The target is a CopC domain-containing protein from Caulobacterales.

Target sequence (residues named without a prefix): MPIKIKTQRTGRAVLMSVGLLCASFAMAQAHTMERAVSIASNAVLQTAPETFTVSYVHPARFGSVQLRTATGETVPIRYQPPANATTTFTIPLPKLAPDSYRLTWRVIAEDGHVMTGNVTFTIARR

Starting antibody Fv (heavy chain H: and light chain L:, each numbered sequentially): VH: EVQLVESGGGLVQPGGSLRLSCATSGYISDDYAMHWMRQAPGKGLEWVAGIDLELDVKSYADSVKGRFTISVDKSKNTLYLQMNSLRAEDTAVYYCARFPVDGTFGSSLDSYVWGQGTLVTVSS VL: DIQMTQSPSSLSASVGDRVTITCRASQDINNFLNWYQQKPGKAPKLLIYYADSLFSGVPSRFSGSGSGTDYTLTISSLQPEDFATYYCQQDYSSRLTFGAGTKVEIK

Modelled complex:
């Protein structure tokens, strides 16, 4: 007693996969802002982070960084940046009490202009 | 109150040179960048050049790069713009300005300061 | 360079009108956007910094809003002294750029 199995062909999936790959690559490039950060602005964190990381698409030299509390008090940061241009900067943070903070930084792009960044974040009590 | 006073503008022929000065009553400090802006008659504002004092970085608009040089003499509290190879399209009122390097600052009247401008006319 | 597209180029309004002016950046500028007022023969005056922060001494009828690429200046009730040209300007980059300006005229 022979068993017959019918199969359906889905040629459209192959074409959609190729098109999606091209679109995904283009979307990834379009979604790459000049930078990415390890703490999103307006984040509410349950524990104080030990570092802040910012990454750029192209190499840059580190300029400066400053951390302030909600009342404007400067919180010292001790950071030895890389001597050479790089794409990623991992900035050590001091031990932060529960508060709201603003972190501002500057980098020097390959063409010599300065770019400014900032994030705000809150470290929750308890 | 911090004040900025520009000088050195005037009438010059194409290909000529001028040096603009901007005297400041406040200290030139690392918390600020110094800028030159310009405004052609009846036109909008255009940034010309800037200097970040903390990072010692100079930047120029493409239209003036290679012809203009920005500099600071801290001992005289004075910003300069050396303008060479002047063209008719450089005709404008030139403003100096002192802005915070951190654009989230603006809580005091001294945070953003403009001079009153000096006229440069480049004409045959 | 970051291009700033400001609209409208001019508008006519009466005292007491609500006025809005828009500014679009060619890329995300992370709220690093300032608004200036300029009257003929005078240097520009800062109104708003960091997109929505009111500069010291500026009347509360001025407000800023927006994020990313799209920003708005609002004058809630236009006063006689508000007839001027308004500019947006980004300071995300040390290569500053301005919008083309919006002239606010009496109707």
């Amino acid at each position: 007693m022979p068993i017959k199995i019918k199969t359906q062909r889905t040629g459209r999936a192959v074409l959609m996969s190729v098109g999606l790959l091209c679109a995904s690559f283009a979307m990834a490039q379009a979604h790459t802002m000049e930078r990415a950060v390890s703490i999103a602005s307006n984040a509410v964190l349950q524990t104080a982070p030990e570092t802040f990381t910012v990454s750029y698409v192209h190499p840059a030299r580190f300029g400066s960084v400053q951390l302030r509390t909600a009342t404007g008090e400067t919180v010292p940061i001790r950071y030895q940046p890389p001597a050479n241009a790089t794409t990623t900067f991992t900035i050590p943070l001091p031990k932060l009490a529960p508060d709201s903070y603003r972190l501002t930084w500057r980098v020097i792009a390959e063409d010599g202009h300065v770019m400014t960044g900032n994030v705000t974040f809150t470290i929750a009590r308890r | 109150e911090v004040q900025l006073v520009e000088s050195g503008g005037g009438l010059v022929q194409p290909g000529g040179s001028l040096r603009l000065s901007c005297a400041t009553s406040g200290y030139i400090s690392d918390d600020y960048a110094m800028h030159w802006m310009r405004q052609a008659p009846g036109k909008g504002l255009e940034w010309v050049a800037g200097i970040d004092l903390e990072l010692d970085v100079k930047s120029y608009a493409d239209s003036v790069k290679g012809r203009f040089t920005i500099s600071v003499d801290k001992s005289k509290n004075t910003l300069y713009l050396q303008m060479n190879s002047l063209r008719a399209e450089d005709t404008a009122v030139y403003y100096c300005a002192r802005f915070p390097v951190d654009g989230t600052f603006g809580s005091s009247l001294d945070s953003y300061v403009w001079g009153q401008g000096t006229l440069v006319t480049v004409s045959s | 360079d970051i291009q700033m597209t400001q609209s409208p180029s001019s508008l006519s309004a009466s005292v007491g009108d609500r006025v809005t002016i828009t500014c679009r950046a060619s890329q995300d500028i992370n709220n690093f956007l300032n608004w200036y007022q300029q009257k003929p023969g005078k240097a520009p005056k800062l109104l708003i910094y960091y997109a929505d922060s009111l500069f010291s001494g500026v009347p509360s009828r001025f407000s800023g809003s927006g994020s990313g690429t799209d920003y708005t200046l609002t004058i809630s009730s236009l006063q006689p002294e508000d007839f001027a040209t308004y500019y947006c300007q980004q300071d995300y980059s040390s290569r500053l750029t301005f919008g083309a300006g919006t002239k606010v005229e009496i109707k």

Every structure described here, and every gain, loss or neutral effect, is a computational estimate rather than a measurement.

## Variant 1

H:D52, in CDR-H2, forms a salt bridge with R106 on a target strand. What does H:D52->I do?

Result: A large predicted loss. The complex can no longer be modelled reliably, so there are no new contacts to read. Isoleucine probably leaves the arginine's charge facing a nonpolar group.

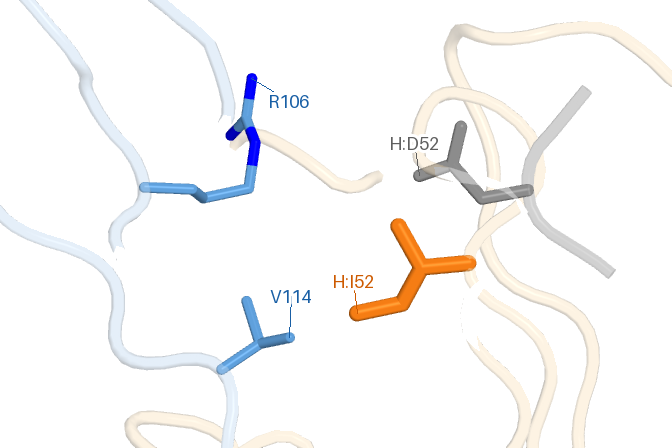
H:D52->I near R106 and V114, with the old side chain in gray, the new one in orange and target residues in blue. Throughout, dashed lines are the polar contacts of just the one model drawn; the description keeps to bonds found in a majority of the models.

## Variant 2

What if H:D52->G removes the side chain that pairs with R106 altogether?

Result: This is also expected to hurt greatly, and the binding geometry is again uncertain. Since glycine adds no bulk, the missing carboxylate is a likelier common cause than crowding.

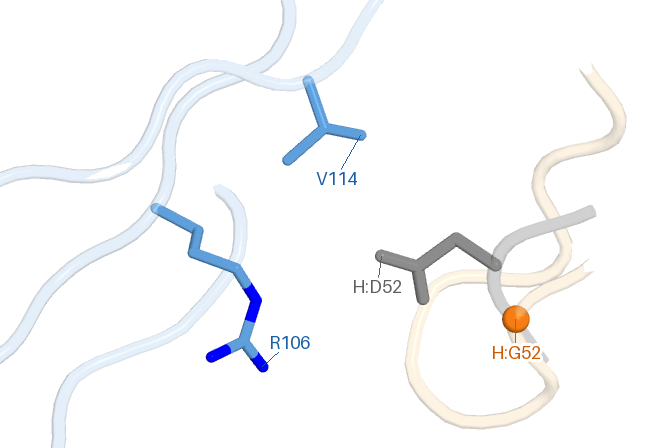
H:D52->G beside target R106 and V114.

## Variant 3

H:L55 rests against G63, R106 and V114, while L:Y92 in CDR-L3 shares a backbone hydrogen bond with T116. How does H:L55->R/L:Y92->E fare?

Result: The pair is computed to be strongly unfavorable and yields no dependable pose. An arginine near R106 could bring repulsion and spoil nonpolar packing, but the two effects cannot be separated.

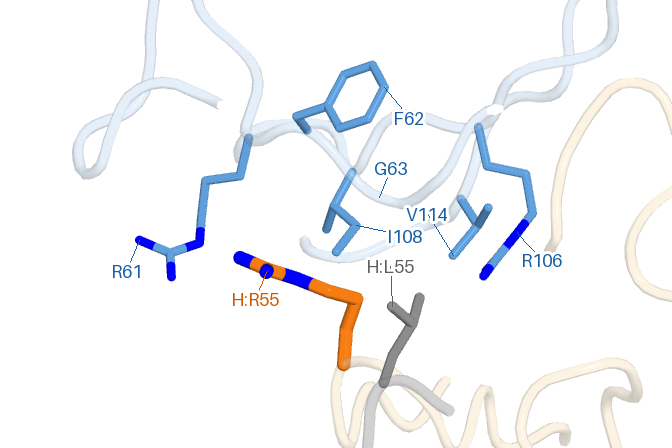
H:L55->R among target G63, R106, I108 and V114.

## Variant 4

H:D52->E keeps the charge that pairs with R106 and adds one methylene. What follows?

Result: A predicted loss, milder than with isoleucine or glycine. H:E52 still forms the salt bridge. The position appears to care about reach as well as charge, with aspartate fitting more comfortably.

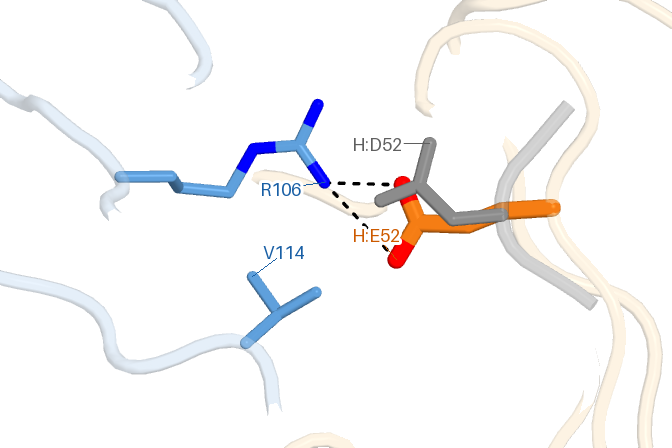
H:D52->E next to target R106 and V114.

## Variant 5

H:L55 covers G63, R106 and V114, and L:Y92 bonds to the T116 backbone. What comes of H:L55->I/L:Y92->H?

Result: The combination is expected to hurt. In a shifted pose, H:I55 touches G63, I108 and V114 but not R106, while L:H92 keeps the backbone bond and meets M115. Isoleucine's branching may suit this surface less well, though either substitution could be responsible.

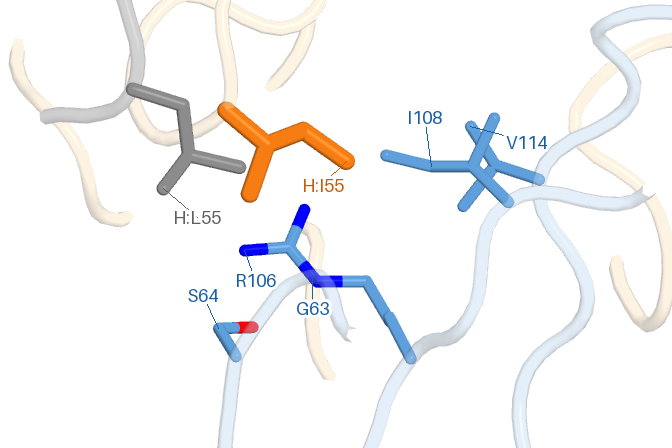
H:L55->I with target G63, R106, I108 and V114.

## Variant 6

H:E54 makes a second salt bridge to R106, and L:N30 in CDR-L1 hydrogen-bonds to R35. What is the effect of H:E54->S/L:N30->Q?

Result: It is computed to be roughly neutral, and the starting design remains the baseline. The pose moves, H:S54 hydrogen-bonds to R106, and L:Q30 both bonds to and leans on R35. Charge may matter less at H:54 than at H:52, unless the glutamine offsets a loss.

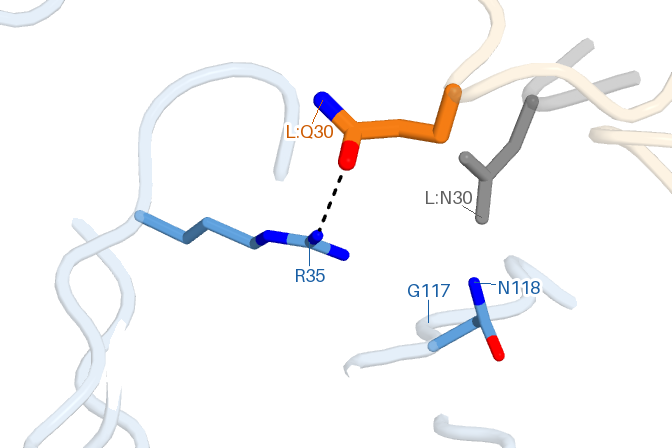
L:N30->Q near target R35, G117 and N118.

## Variant 7

H:L55 lies against G63, R106 and V114, and H:V101 in CDR-H3 also flanks R106. What happens with H:L55->E/H:V101->Y?

Result: The predicted loss is large, with no trustworthy placement on the target. Glutamate may be costly to bury beside V114, or tyrosine may crowd R106. Both variants that put a charge at H:55 fare badly, but neither tests it alone.

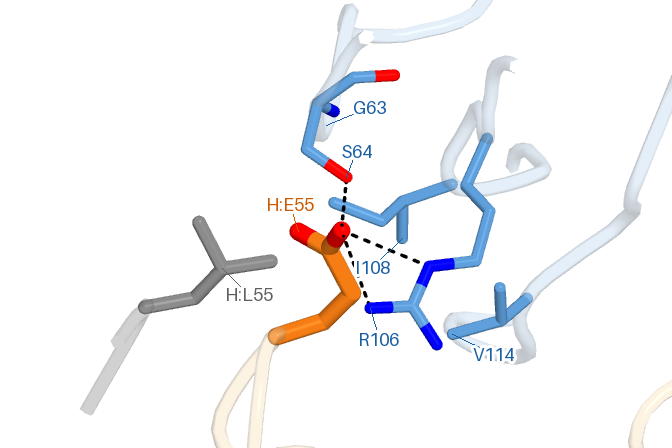
H:L55->E among target G63, R106, I108 and V114.

## Variant 8

L:Y92 holds T116 through its backbone. What does L:Y92->R change?

Result: It is expected to help, and it enters the baseline. The pose adjusts, and L:R92 retains the backbone pairing while adding a salt bridge to E34, in a target loop, and another hydrogen bond to the T116 backbone. The gain plausibly comes from a long, positive side chain reaching partners that tyrosine leaves unused.

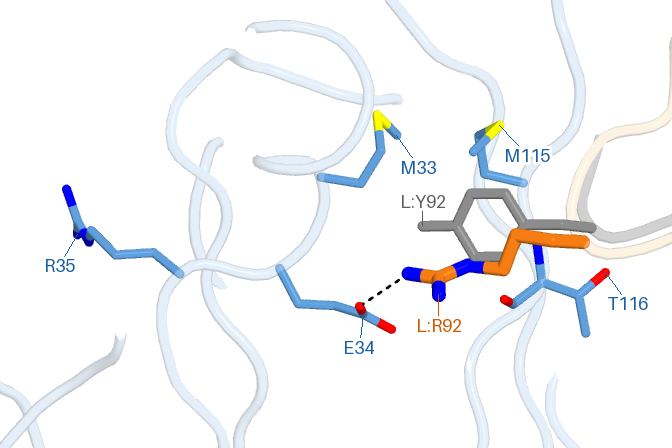
L:Y92->R with target E34, R35, M115 and T116.

## Variant 9

In the baseline, H:F105 only grazes R68, while L:R92 engages E34 and T116. How does H:F105->G/L:R92->Y compare?

Result: It is computed to be unfavorable, so L:R92 stays. The antibody shifts, and H:G105 has no lasting contact. L:Y92 bonds to T116 and touches M115, and L:N30 regains its bond to R35, but the E34 salt bridge is gone. Undoing the previous gain probably explains some of the loss, and glycine may also loosen CDR-H3.

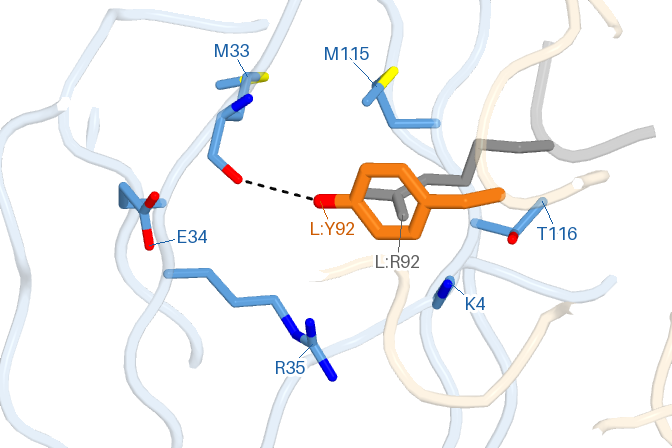
L:R92->Y near target E34, R35, M115 and T116.

## Variant 10

H:S108 has no persistent contact with the target, and L:S93 sits against M115. What does H:S108->P/L:S93->D bring?

Result: A predicted gain, and both substitutions are carried forward. L:D93 hydrogen-bonds to H113 and nestles against H113 and M115, while the L:N30 backbone picks up a bond to N118. H:P108 likewise makes no stable contact. The carboxylate seems a good partner for the histidine, and proline might stiffen CDR-H3, but their shares are unknown.

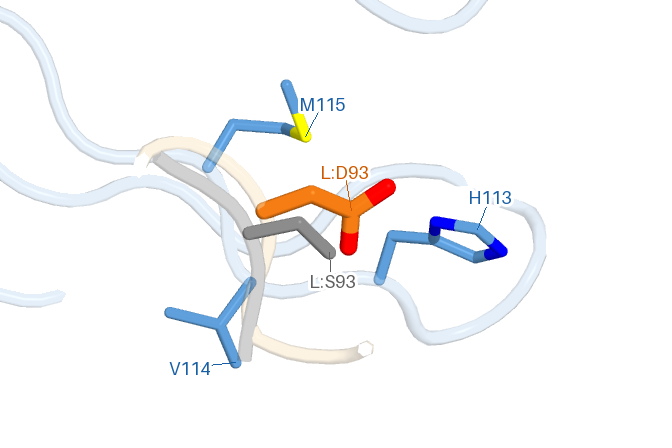
L:S93->D beside target H113, V114 and M115.

## Variant 11

H:E54 pairs with R106, and L:R95 lies against H113. What is the outcome of H:E54->D/L:R95->Y?

Result: The pair is computed to be favorable and joins the baseline. H:D54 keeps the salt bridge and L:Y95 still touches H113, so the contacts alone do not explain the gain. A shorter acid may lose less freedom on binding, or an aromatic ring may suit the histidine better.

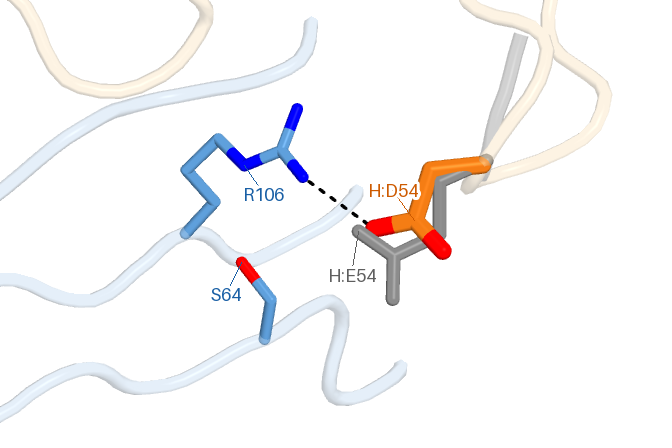
H:E54->D near target S64 and R106.

## Variant 12

H:V101 touches R106, and L:F32 spreads over T116, G117 and N118. Where does H:V101->L/L:F32->E lead?

Result: Little change is predicted, and the baseline stands. H:L101 still touches R106. L:E32 rests on T116 and hydrogen-bonds to it and N118. Nearby, H:D102 gains a bond to target T104, while H:T104 moves its packing from R102 to target T104 and forms a backbone bond to R102. The new polar contacts may just compensate for the lost aromatic surface.

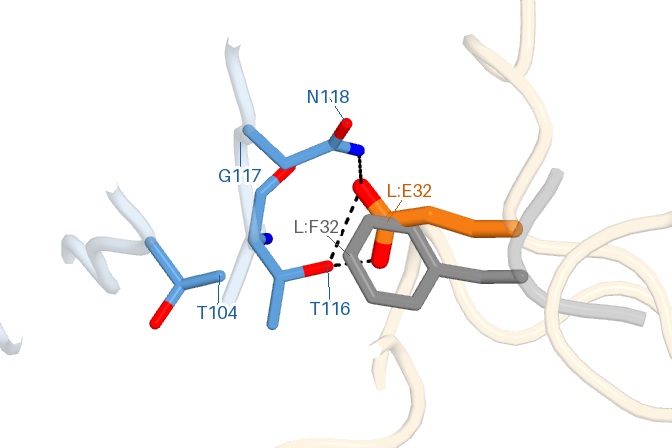
L:F32->E with target T104, T116, G117 and N118.

## Variant 13

L:D93 hydrogen-bonds to H113 and fits against H113 and M115. What happens when L:D93->E lengthens it?

Result: This is expected to hurt substantially. L:E93 keeps the hydrogen bond but loses the packing on both residues. With the charge unchanged, the close fit of the shorter side chain is probably what matters.

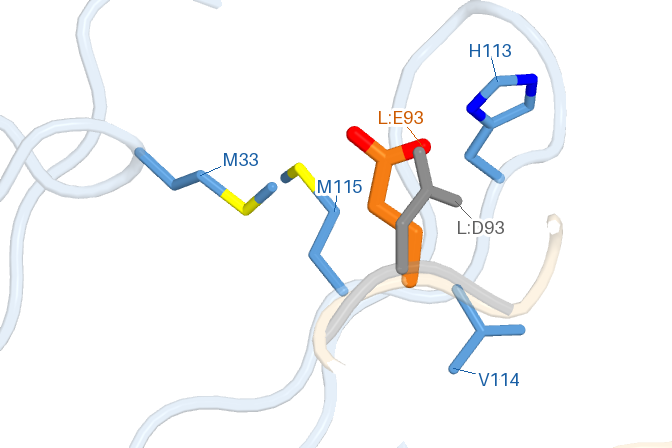
L:D93->E beside target M33, H113, V114 and M115.

## Variant 14

H:V101 borders R106. What does H:V101->L do on its own?

Result: The computed effect is about neutral, so valine is retained. Leucine makes the same contact, which suggests there is room for an extra carbon but no reward for it. This also implies that L:F32->E is close to neutral in variant 12.

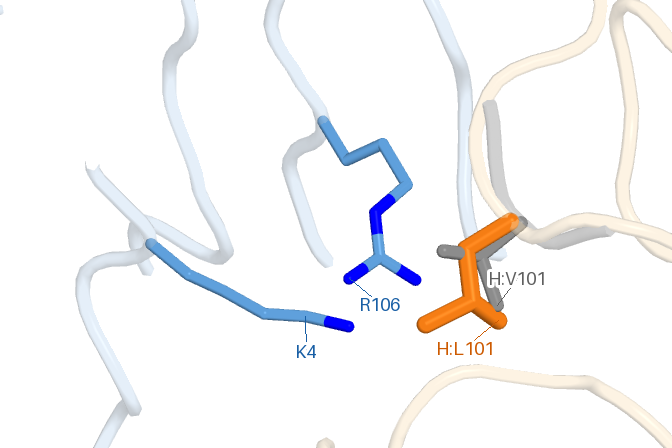
H:V101->L near target K4 and R106, with the previous binder overlaid on the new pose.

## The resulting design

Which design is best overall? Variant 11, carrying H:E54->D/H:S108->P/L:Y92->R/L:S93->D/L:R95->Y, represents a large predicted gain over the start, and its interface is modelled with confidence.

Final sequence: VH: EVQLVESGGGLVQPGGSLRLSCATSGYISDDYAMHWMRQAPGKGLEWVAGIDLDLDVKSYADSVKGRFTISVDKSKNTLYLQMNSLRAEDTAVYYCARFPVDGTFGSPLDSYVWGQGTLVTVSS VL: DIQMTQSPSSLSASVGDRVTITCRASQDINNFLNWYQQKPGKAPKLLIYYADSLFSGVPSRFSGSGSGTDYTLTISSLQPEDFATYYCQQDRDSYLTFGAGTKVEIK

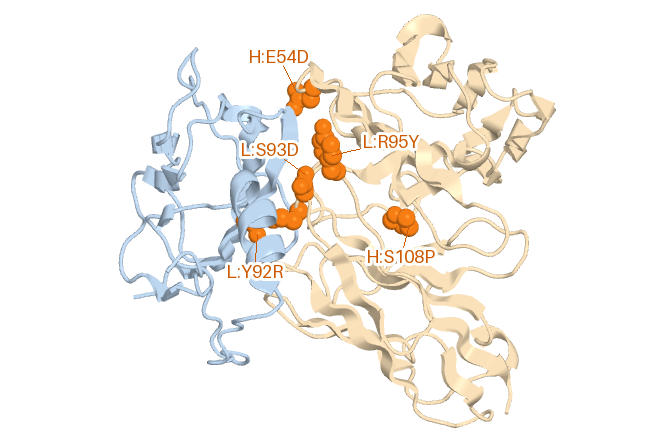
The whole final complex, with the target in pale blue, the binder in pale orange and side chains that differ from the start as orange spheres.

## What does this target want from a binder?

Around R106, the predictions favor short acids bordered by nonpolar side chains. H:D52 and H:D54 supply the salt bridges, H:L55 and H:V57 cover neighboring I108 and V114, and either valine or leucine serves at H:101. H:D102 adds a salt bridge to R68, though no variant tests it.

Along the strand from H113 to N118, they favor CDR-L3 backbone pairing with V114 and T116, through L:S94 and L:R92. Arginine at L:92 also reaches E34, and aspartate at L:93 fits against H113 and M115. L:Y95 lies on H113, while L:N30, L:F32 and L:Y50 gather around N118, with glutamate apparently tolerated at L:32. Support for H:D54, L:Y95 and H:P108 comes only from paired substitutions.

The predictions argue against removing the acid at H:52 and against lengthening aspartate to glutamate at H:52 or L:93. More tentatively, they disfavor replacing H:L55, especially with a charged residue.